# Mutating a minibinder against a fungal diphosphoinositol-polyphosphate diphosphatase

A methionine on one of the target's strands, flexible and nonpolar, lies near the middle of this site, with aromatic rings nearby and a tryptophan-bearing loop to one side. The target is a diphosphoinositol-polyphosphate diphosphatase from Fungi incertae sedis, and the binder is a 66-residue miniprotein. All structures and outcomes here come from computation, and no affinity is measured.

Target sequence: MDARGDIMPQAHPPNPSIVPPLNFAMVAPGIYRSGHPNKKNFPFLQKLKLRSILYLCPEDYPSENTEFLTVNDIHLFHVRIAGNKEPFSEIDQNDIAQALVHLLDVRNHPILVHCNKGRHRIGCLVGCLRKLQNWSMTSIFDEYRRFAGTKGRIADQEFIEVFDWNVPYDLKHAPKWL

Starting binder: MERRTVRLKDYRVVIDPLEDSADPPQYHVRLYREKSPFPDEPEYASFGFYGPDPEAALALLERLLE

The two are predicted to dock like this:
């Protein structure tokens, strides 16, 4: 069975050079989210016409990905965030606030924010963005769980719920939808 | 909003509102090839993604299919 309800997981790509990274989605106009892109995703990323990437993992950005950014004139923002470990929340609210400043500056758009699987650190970041947008906690957690699936973490949802750090984004360059 | 279907070149784009995300609404956007290269799969889904803005999603897909 194929991915459209079949047991077999394989899906046929629309074009060999157009493969989105894991958990790819549009957060807002000009803001995309995903898991860690690899070489097969690079043609897809080129089509996004990215100005920047926001990388959230504590590890250094891999050389293959760095070369791709250099060739395509894409700027890297690196905010090093260790993930939460159940039951503990280890994410620093100030780091999320700094990441949000990058996302909320239209001069950085189109921007892709990614972590390893596109679930946990990205889920915390986007959840906190939705709080700035005054979404209900129900809607915020529904979105978080949509990408995290069975891998959802209570610590991530608790982090989002208690997040109250000042986010000093530049009002002159903030998205109009904020 | 109801399901929307939009043709882009040889593809059909299906936009579904998510039932549990009414405020603000969220959408699941899926791209189907109009004609499957596989005889036993007359309709073939290429990929999909979520987002809050159907018009921005359509603009993105238009760029992806150029």
């Amino acid at each position: 069975m194929d991915a459209r309800g079949d047991i077999m997981p394989q899906a046929h790509p629309p074009n060999p050079s157009i493969v989105p990274p894991l958990n790819f989605a549009m957060v807002a106009p000009g803001i995309y989210r995903s898991g860690h892109p690899n070489k097969k995703n690079f043609p897809f990323l080129q089509k996004l016409k990215l100005r920047s990437i926001l990388y959230l993992c504590p590890e250094d950005y891999p050389s293959e990905n760095t070369e791709f950014l250099t060739v395509n004139d894409i700027h890297l923002f690196h905010v090093r965030i260790a993930g939460n470990k159940e039951p503990f929340s280890e994410i620093d609210q100030n780091d999320i606030a700094q990441a949000l400043v990058h996302l909320l500056d239209v001069r950085n758009h189109p921007i892709l924010v990614h972590c390893n699987k596109g679930r946990h650190r990205i889920g915390c970041l986007v959840g906190c963005l939705r709080k700035l947008q005054n979404w209900s906690m129900t809607s915020i957690f529904d979105e978080y769980r949509r990408f995290a699936g069975t891998k959802g973490r209570i610590a991530d949802q608790e982090f989002i719920e208690v997040f109250d750090w000042n986010v000093p984004y530049d009002l002159k360059h903030a998205p109009k939808w904020l | 909003m109801e399901r929307r279907t939009v043709r882009l070149k040889d593809y059909r784009v299906v936009i579904d509102p998510l039932e549990d995300s009414a405020d603000p609404p969220q959408y699941h956007v899926r791209l189907y090839r109009e004609k499957s290269p596989f005889p036993d799969e007359p309709e073939y889904a290429s990929f999909g993604f979520y987002g809050p803005d159907p018009e921005a999603a359509l603009a993105l897909l238009e760029r992806l299919l150029e």

At the start, the binder's fourth strand runs along the target, with Tyr50 making a backbone hydrogen bond to target Met26. The binder's helix rests against target Phe24, Met26, Phe44 and Leu48, and its Pro24 and Gln26 touch target Trp135. Each design is compared with the best so far, called the working design.

## 1. E41K/A57S

Carrying E41K/A57S, the binder is predicted to bind about as before. Binder loop residue Glu41 only grazes target His12, and lysine finds no steady partner. On the helix, Ser57 is as marginal to target Met26 as alanine was. The pose shifts, but both positions seem peripheral. The starting binder remains the working design.

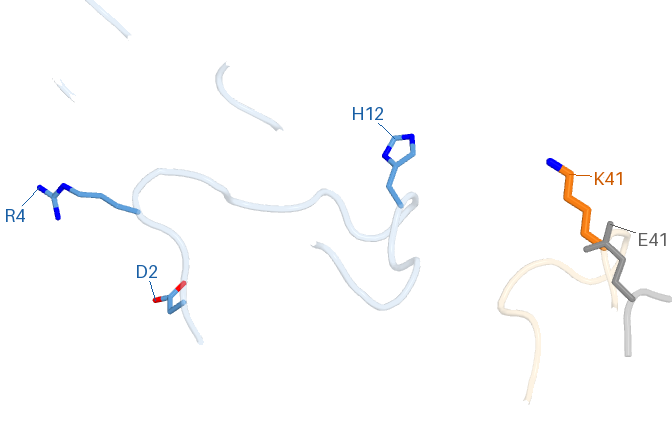
E41K near target Asp2, Arg4 and His12, with the old side chain gray, the new one orange and target residues blue. These views use one predicted model apiece and draw its polar contacts as dashes; the text follows the consensus of the predictions, so the two can differ.

## 2. A22G/D23A

Where A22G/D23A is made, predicted affinity climbs. Neither binder loop residue had a steady contact before. Now the Gly22 backbone hydrogen-bonds to target Ser136 and Ser139, Ala23 lies against target Trp135, and binder Asp20 also bonds to Ser139. Glycine's flexibility may help the loop settle, and alanine may suit the indole ring better than a carboxylate, though their shares cannot be separated. This becomes the working design.

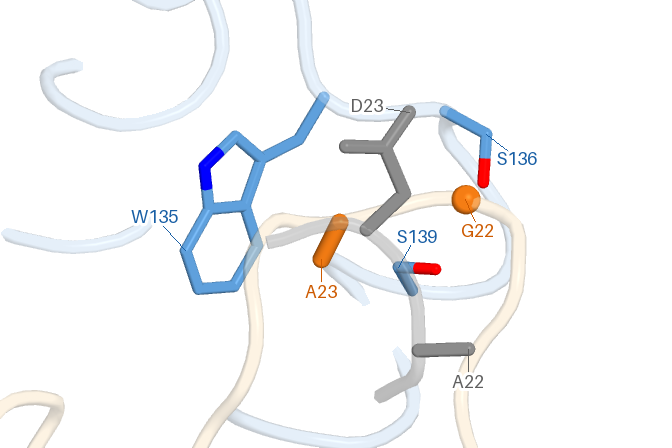
A22G/D23A beside target Trp135, Ser136 and Ser139, with the old binder laid onto the new pose.

## 3. P24Q/P52Q/E66R

The modelled effect of P24Q/P52Q/E66R is strongly unfavorable for binding. Binder Gln24 keeps the contact with target Trp135 and bonds to Ser139. Gln52 trades proline's packing on target Met26 and Val27 for a Val27 backbone bond and contact with Trp135, while terminal Arg66 makes a backbone bond to target Lys47. However, the pose shifts and binder Gly22 and Ala23 lose their hold. Removing two rigid prolines may cost more than the new bonds return. The working design stays.

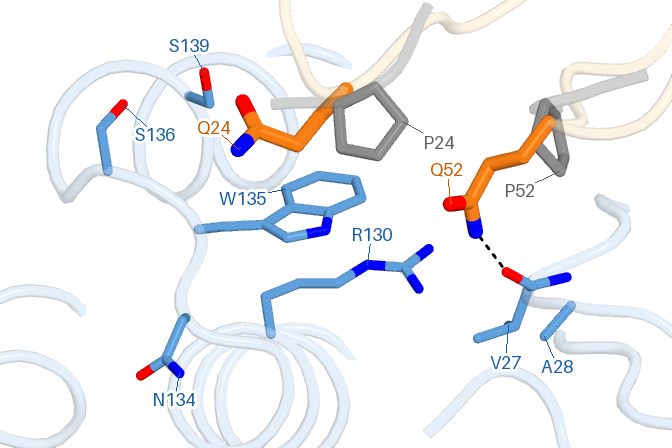
P24Q and P52Q among target residues including Val27, Ala28, Trp135 and Ser139.

## 4. A23T/L60Q

The binder receives A23T/L60Q, and the computed outcome is a steep decline. No reliable pose emerges, so the new contacts are unknown. Helix residue Leu60 had nestled among target Phe24, Met26 and Leu48, where a polar amide would plausibly fit poorly. Replacing loop residue Ala23, next to target Trp135, may also contribute. Both mutations are dropped.

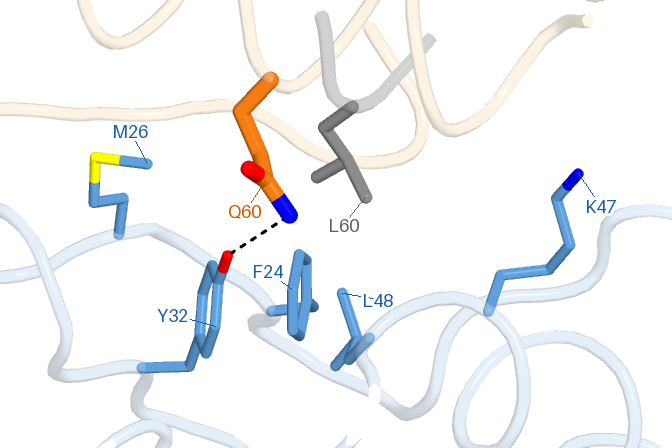
L60Q with target Phe24, Met26, Tyr32, Lys47 and Leu48.

## 5. A57Y/E66D

With A57Y/E66D, the binder is expected to grip the target worse. Tyr57 reaches from the helix to pack against target Met26 and bond to its backbone, while the shorter Asp66 loses a faint contact with target Lys47. Nearby packing rearranges: binder Phe49 moves from Met26 to target Pro20 and Phe44, and binder Leu60 leaves target Phe24. The large ring may crowd an already occupied patch. The working design is unchanged.

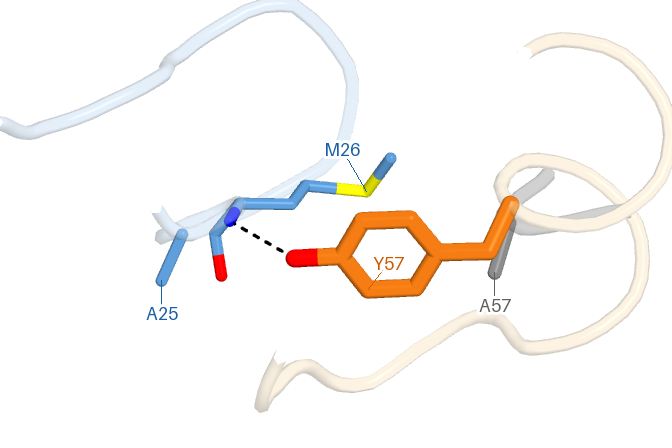
A57Y beside target Ala25 and Met26.

## 6. F38R/P52A

Given F38R/P52A, the binder is predicted to bind less readily. Binder Phe38 had leaned on target His12, whereas arginine has no stable contact. Ala52 only brushes target Met26 and Val27, where proline had packed. Both loop mutations remove nonpolar contact, and either could explain the decline. Neither is kept.

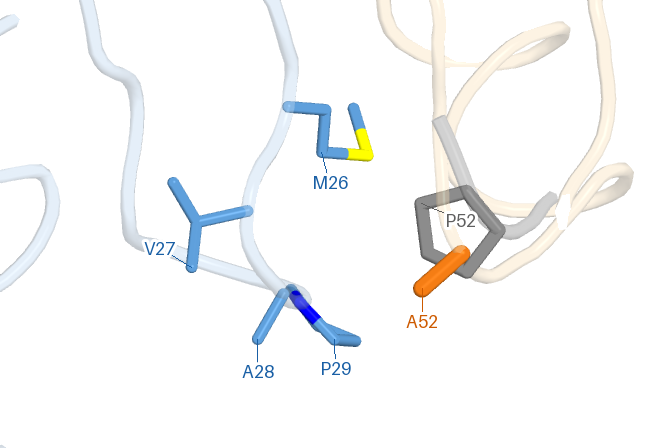
P52A near target Met26, Val27, Ala28 and Pro29.

## 7. F49V/G51M

When F49V/G51M is introduced on the fourth strand, modelled affinity falls sharply. Val49 keeps target Phe24 and touches Ala25 but no longer reaches Met26. Binder Met51 packs on Met26, which glycine scarcely touched. The pose moves, and binder Phe38, Phe47 and Pro52 each lose a contact. Moving bulk along this strand seems to spoil its fit, so the working design stands.

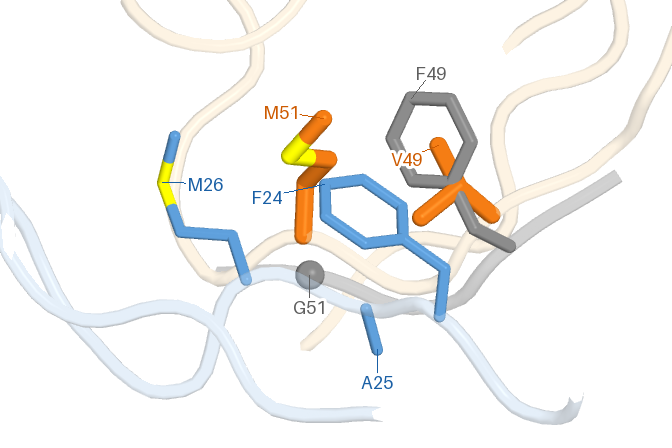
F49V/G51M against target Phe24, Ala25 and Met26.

## 8. D20T/Y50H

The predicted effect of D20T/Y50H is neutral for binding. In the binder loop, Thr20 gives up aspartate's bond to target Ser139 but removes a like charge near target Asp142, and binder Ser21 gains backbone bonds to Ser136 and Ser139. His50 retains the strand's bond to target Met26 and its packing on Arg146, but loses Phe147. Gains and losses may cancel, and the pair is not adopted.

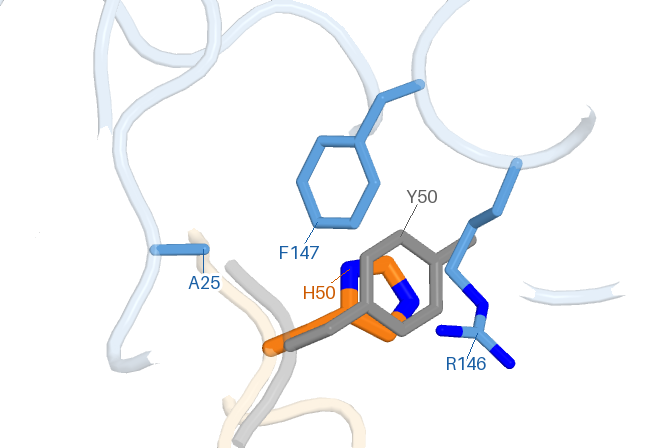
Y50H near target Ala25, Arg146 and Phe147.

## 9. G22Y/A23I

The binder takes G22Y/A23I, and the computed result is a decline in binding. Tyr22 rests on target Ser139 but lacks glycine's backbone bonds to it and Ser136. Ile23 exchanges packing on target Trp135 for a backbone bond, and binder Asp20 loses its bond to Ser139. Two bulky residues probably keep this loop from sitting closely. The working design keeps Gly22 and Ala23.

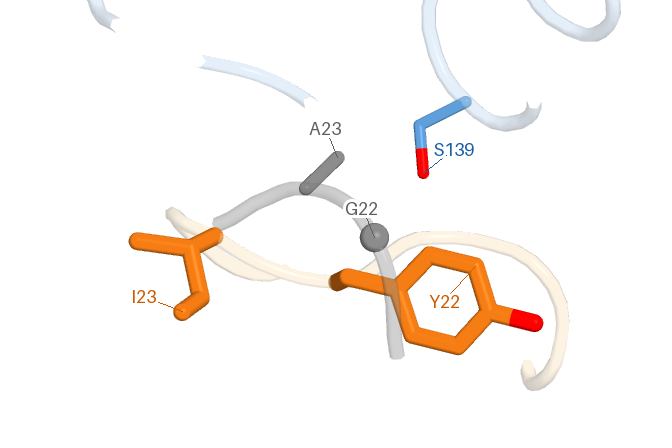
G22Y/A23I beside target Ser139, with the old binder laid onto the new pose.

## 10. Q26M/R63T

With Q26M/R63T, the modelled grip is much worse. On the binder's third strand, the new methionine keeps glutamine's contact with target Trp135 and adds Glu143. On the helix, Thr63 appears too short to reproduce arginine's bond to the backbone of target Lys47. The pose shifts, costing binder Gly22, Ala23 and Pro52 contacts. Neither mutation can be blamed alone, and both are dropped.

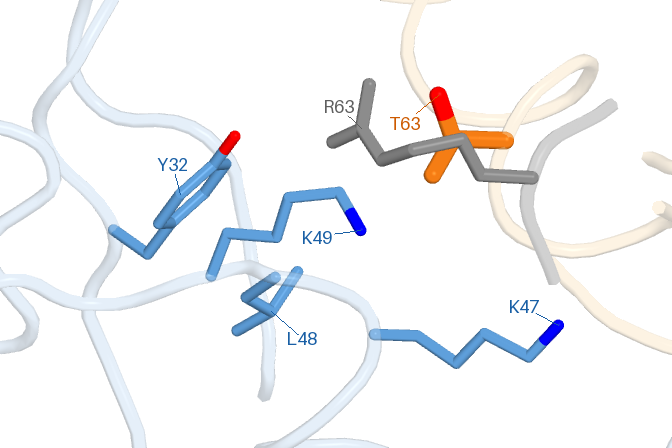
R63T with target Tyr32, Lys47, Leu48 and Lys49.

## 11. D20Q/A56L

Bearing D20Q/A56L, the binder is predicted to bind more readily. Neutral Gln20 packs against target Trp135 and Ser139, losing aspartate's hydrogen bond but also its likely repulsion from target Asp142. Binder Ser21 gains backbone bonds to Ser136 and Ser139. On the helix, Leu56 covers target Met26 and Pro29, where alanine hardly reached. Charge removal gave no net gain in design 8, so the added packing may matter. This becomes the working design.

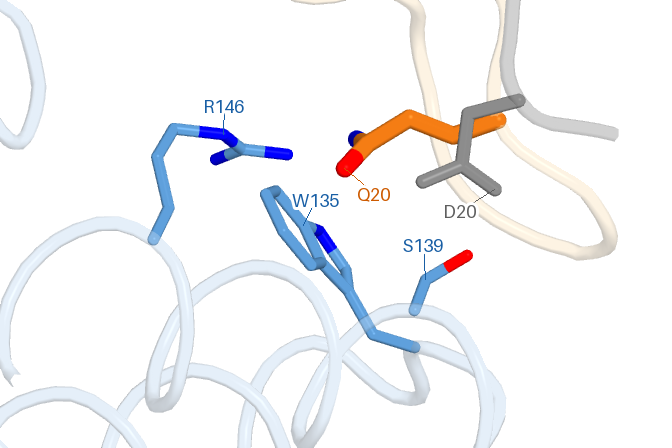
D20Q near target Trp135, Ser139 and Arg146.

## 12. E34A/K35D/S46I

Where E34A/K35D/S46I is made, computed affinity rises. Binder loop positions 34 and 35 have no steady target contact before or after. On the fourth strand, Ser46 only skimmed target Ile18, whereas Ile46 packs against target Pro16. A strand-favoring, nonpolar residue on a proline ring is the likeliest explanation, though it is not tested alone. All three mutations enter the working design.

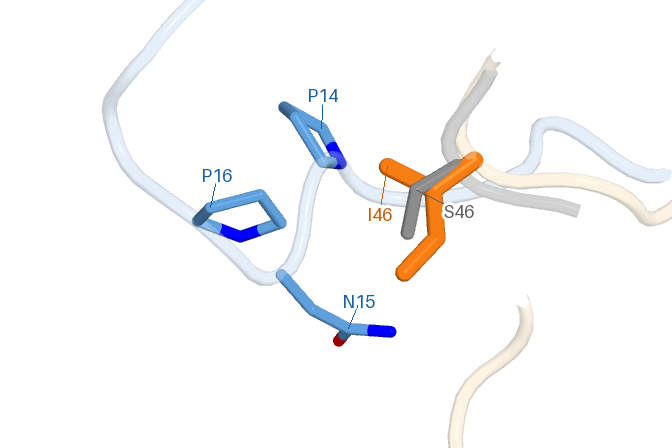
S46I beside target Pro14, Asn15 and Pro16, with the old binder laid onto the new pose.

## 13. G22N/Y44N

The expected effect of G22N/Y44N on binding is neutral. Binder Asn22 preserves the backbone bond to target Ser136, perhaps because asparagine, like glycine, tolerates unusual backbone angles. Binder Asn44 loses tyrosine's contact with target His12 at no evident cost, suggesting that this loop contact matters little. The working design stays.

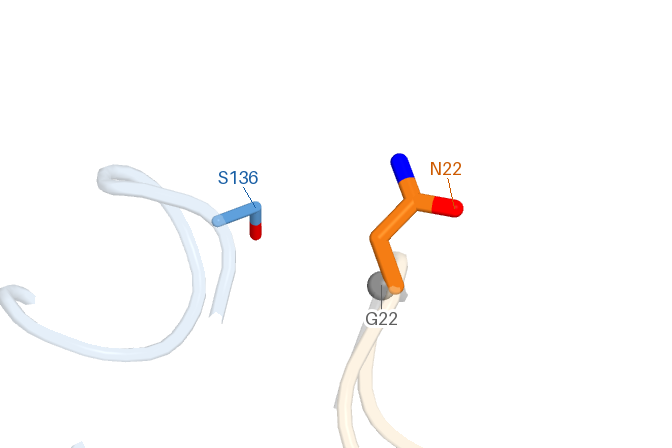
G22N beside target Ser136.

## 14. S21A/L56R

The mutations S21A/L56R leave predicted binding essentially unchanged. Binder Ala21 keeps the bonds to target Ser136 and Ser139, which use its backbone and need no hydroxyl. Arg56 loses target Met26 but still touches Pro29, possibly through its long aliphatic stem. Leucine therefore seems replaceable here, but the working design retains it.

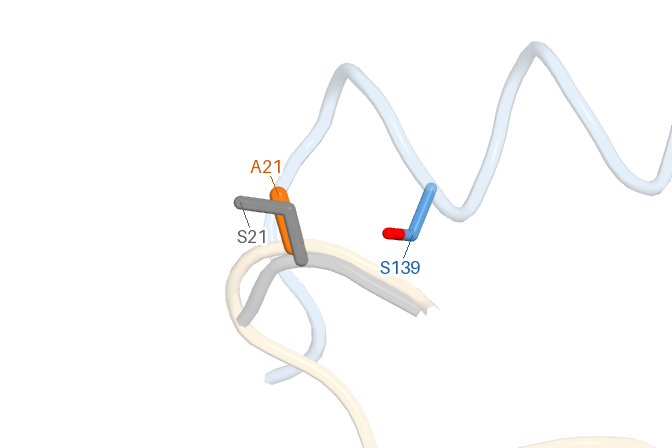
S21A beside target Ser139.

## 15. S21V/Y50V/L64K

With S21V/Y50V/L64K, the predicted grip is far worse, and no dependable pose is found. The old contacts offer only possible reasons. Branched Val21 could distort the binder loop at target Ser136 and Ser139. Val50 lacks the ring that lay on target Arg146 and Phe147, and Lys64 puts a positive charge where leucine met target Phe44 and Lys47. None is carried forward.

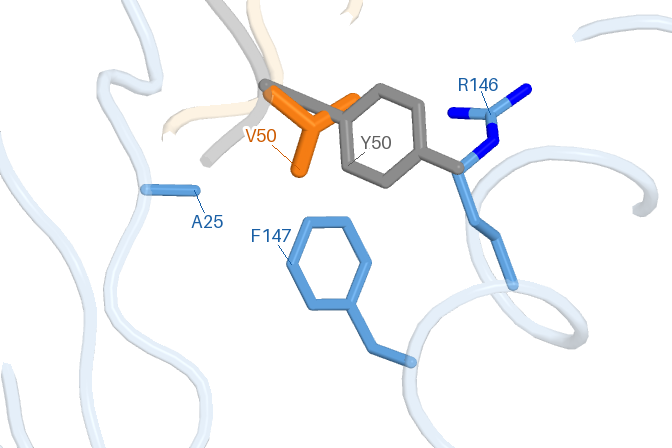
Y50V near target Ala25, Arg146 and Phe147, with the variant laid onto the earlier design's pose.

## 16. E43A/L64V

Carrying E43A/L64V, the binder is expected to bind much as before. Binder loop position 43 has no steady contact with either side chain. On the helix, Val64 keeps target Phe44 and Lys47 and adds Ile18, so a smaller nonpolar residue appears sufficient. The working design is unchanged.

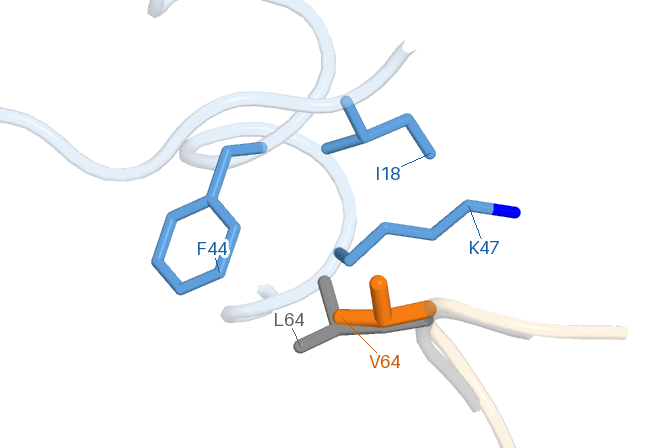
L64V among target Ile18, Phe44 and Lys47.

## The resulting binder

Design 12 is the best overall, carrying D20Q/A22G/D23A/E34A/K35D/S46I/A56L. It is predicted to bind far better than the starting binder, with a confidently modelled interface.

Final binder: MERRTVRLKDYRVVIDPLEQSGAPPQYHVRLYRADSPFPDEPEYAIFGFYGPDPELALALLERLLE

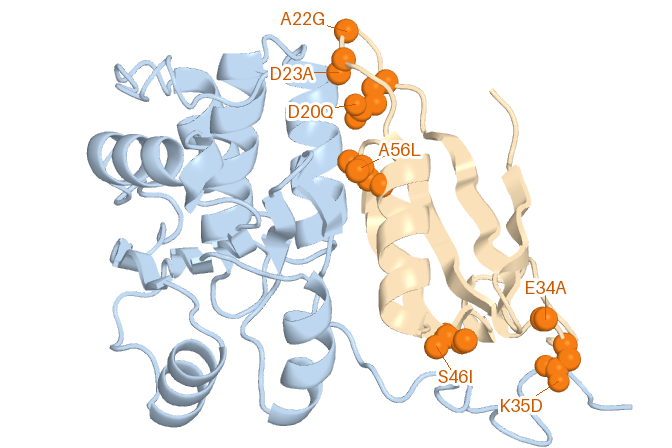
The whole final complex, with the target pale blue, the binder pale orange and side chains that differ from the start as orange spheres.

## What the predictions favor

Most mutations are tested in groups, so preferences at single positions are inferences. The predictions favor a nonpolar center, with binder Phe49, Pro52, Leu56 and Leu60 around target Met26, although position 56 also accepts arginine. Binder Tyr50 supplies a backbone bond to Met26 and a ring against target Arg146, and histidine can do both. Binder Ile46 on target Pro16, Phe47 on target Pro20 and Phe44, and leucine or valine at 64 extend the packing. Binder Arg63 and Glu66 engage target Lys47 through a hydrogen bond and a salt bridge.

At target Trp135, Ser136 and Ser139, the predictions favor a close-fitting binder loop that bonds through its backbone: Gln20, serine or alanine at 21, glycine or asparagine at 22, then Ala23 and Pro24.

They disfavor designs with bulky residues at binder positions 22–23, 51 or 57, glutamine at 60 or lysine at 64, and those that replace Pro52 or shorten Phe49 or Arg63. New hydrogen bonds and contacts do not appear to compensate when the established fit is disturbed.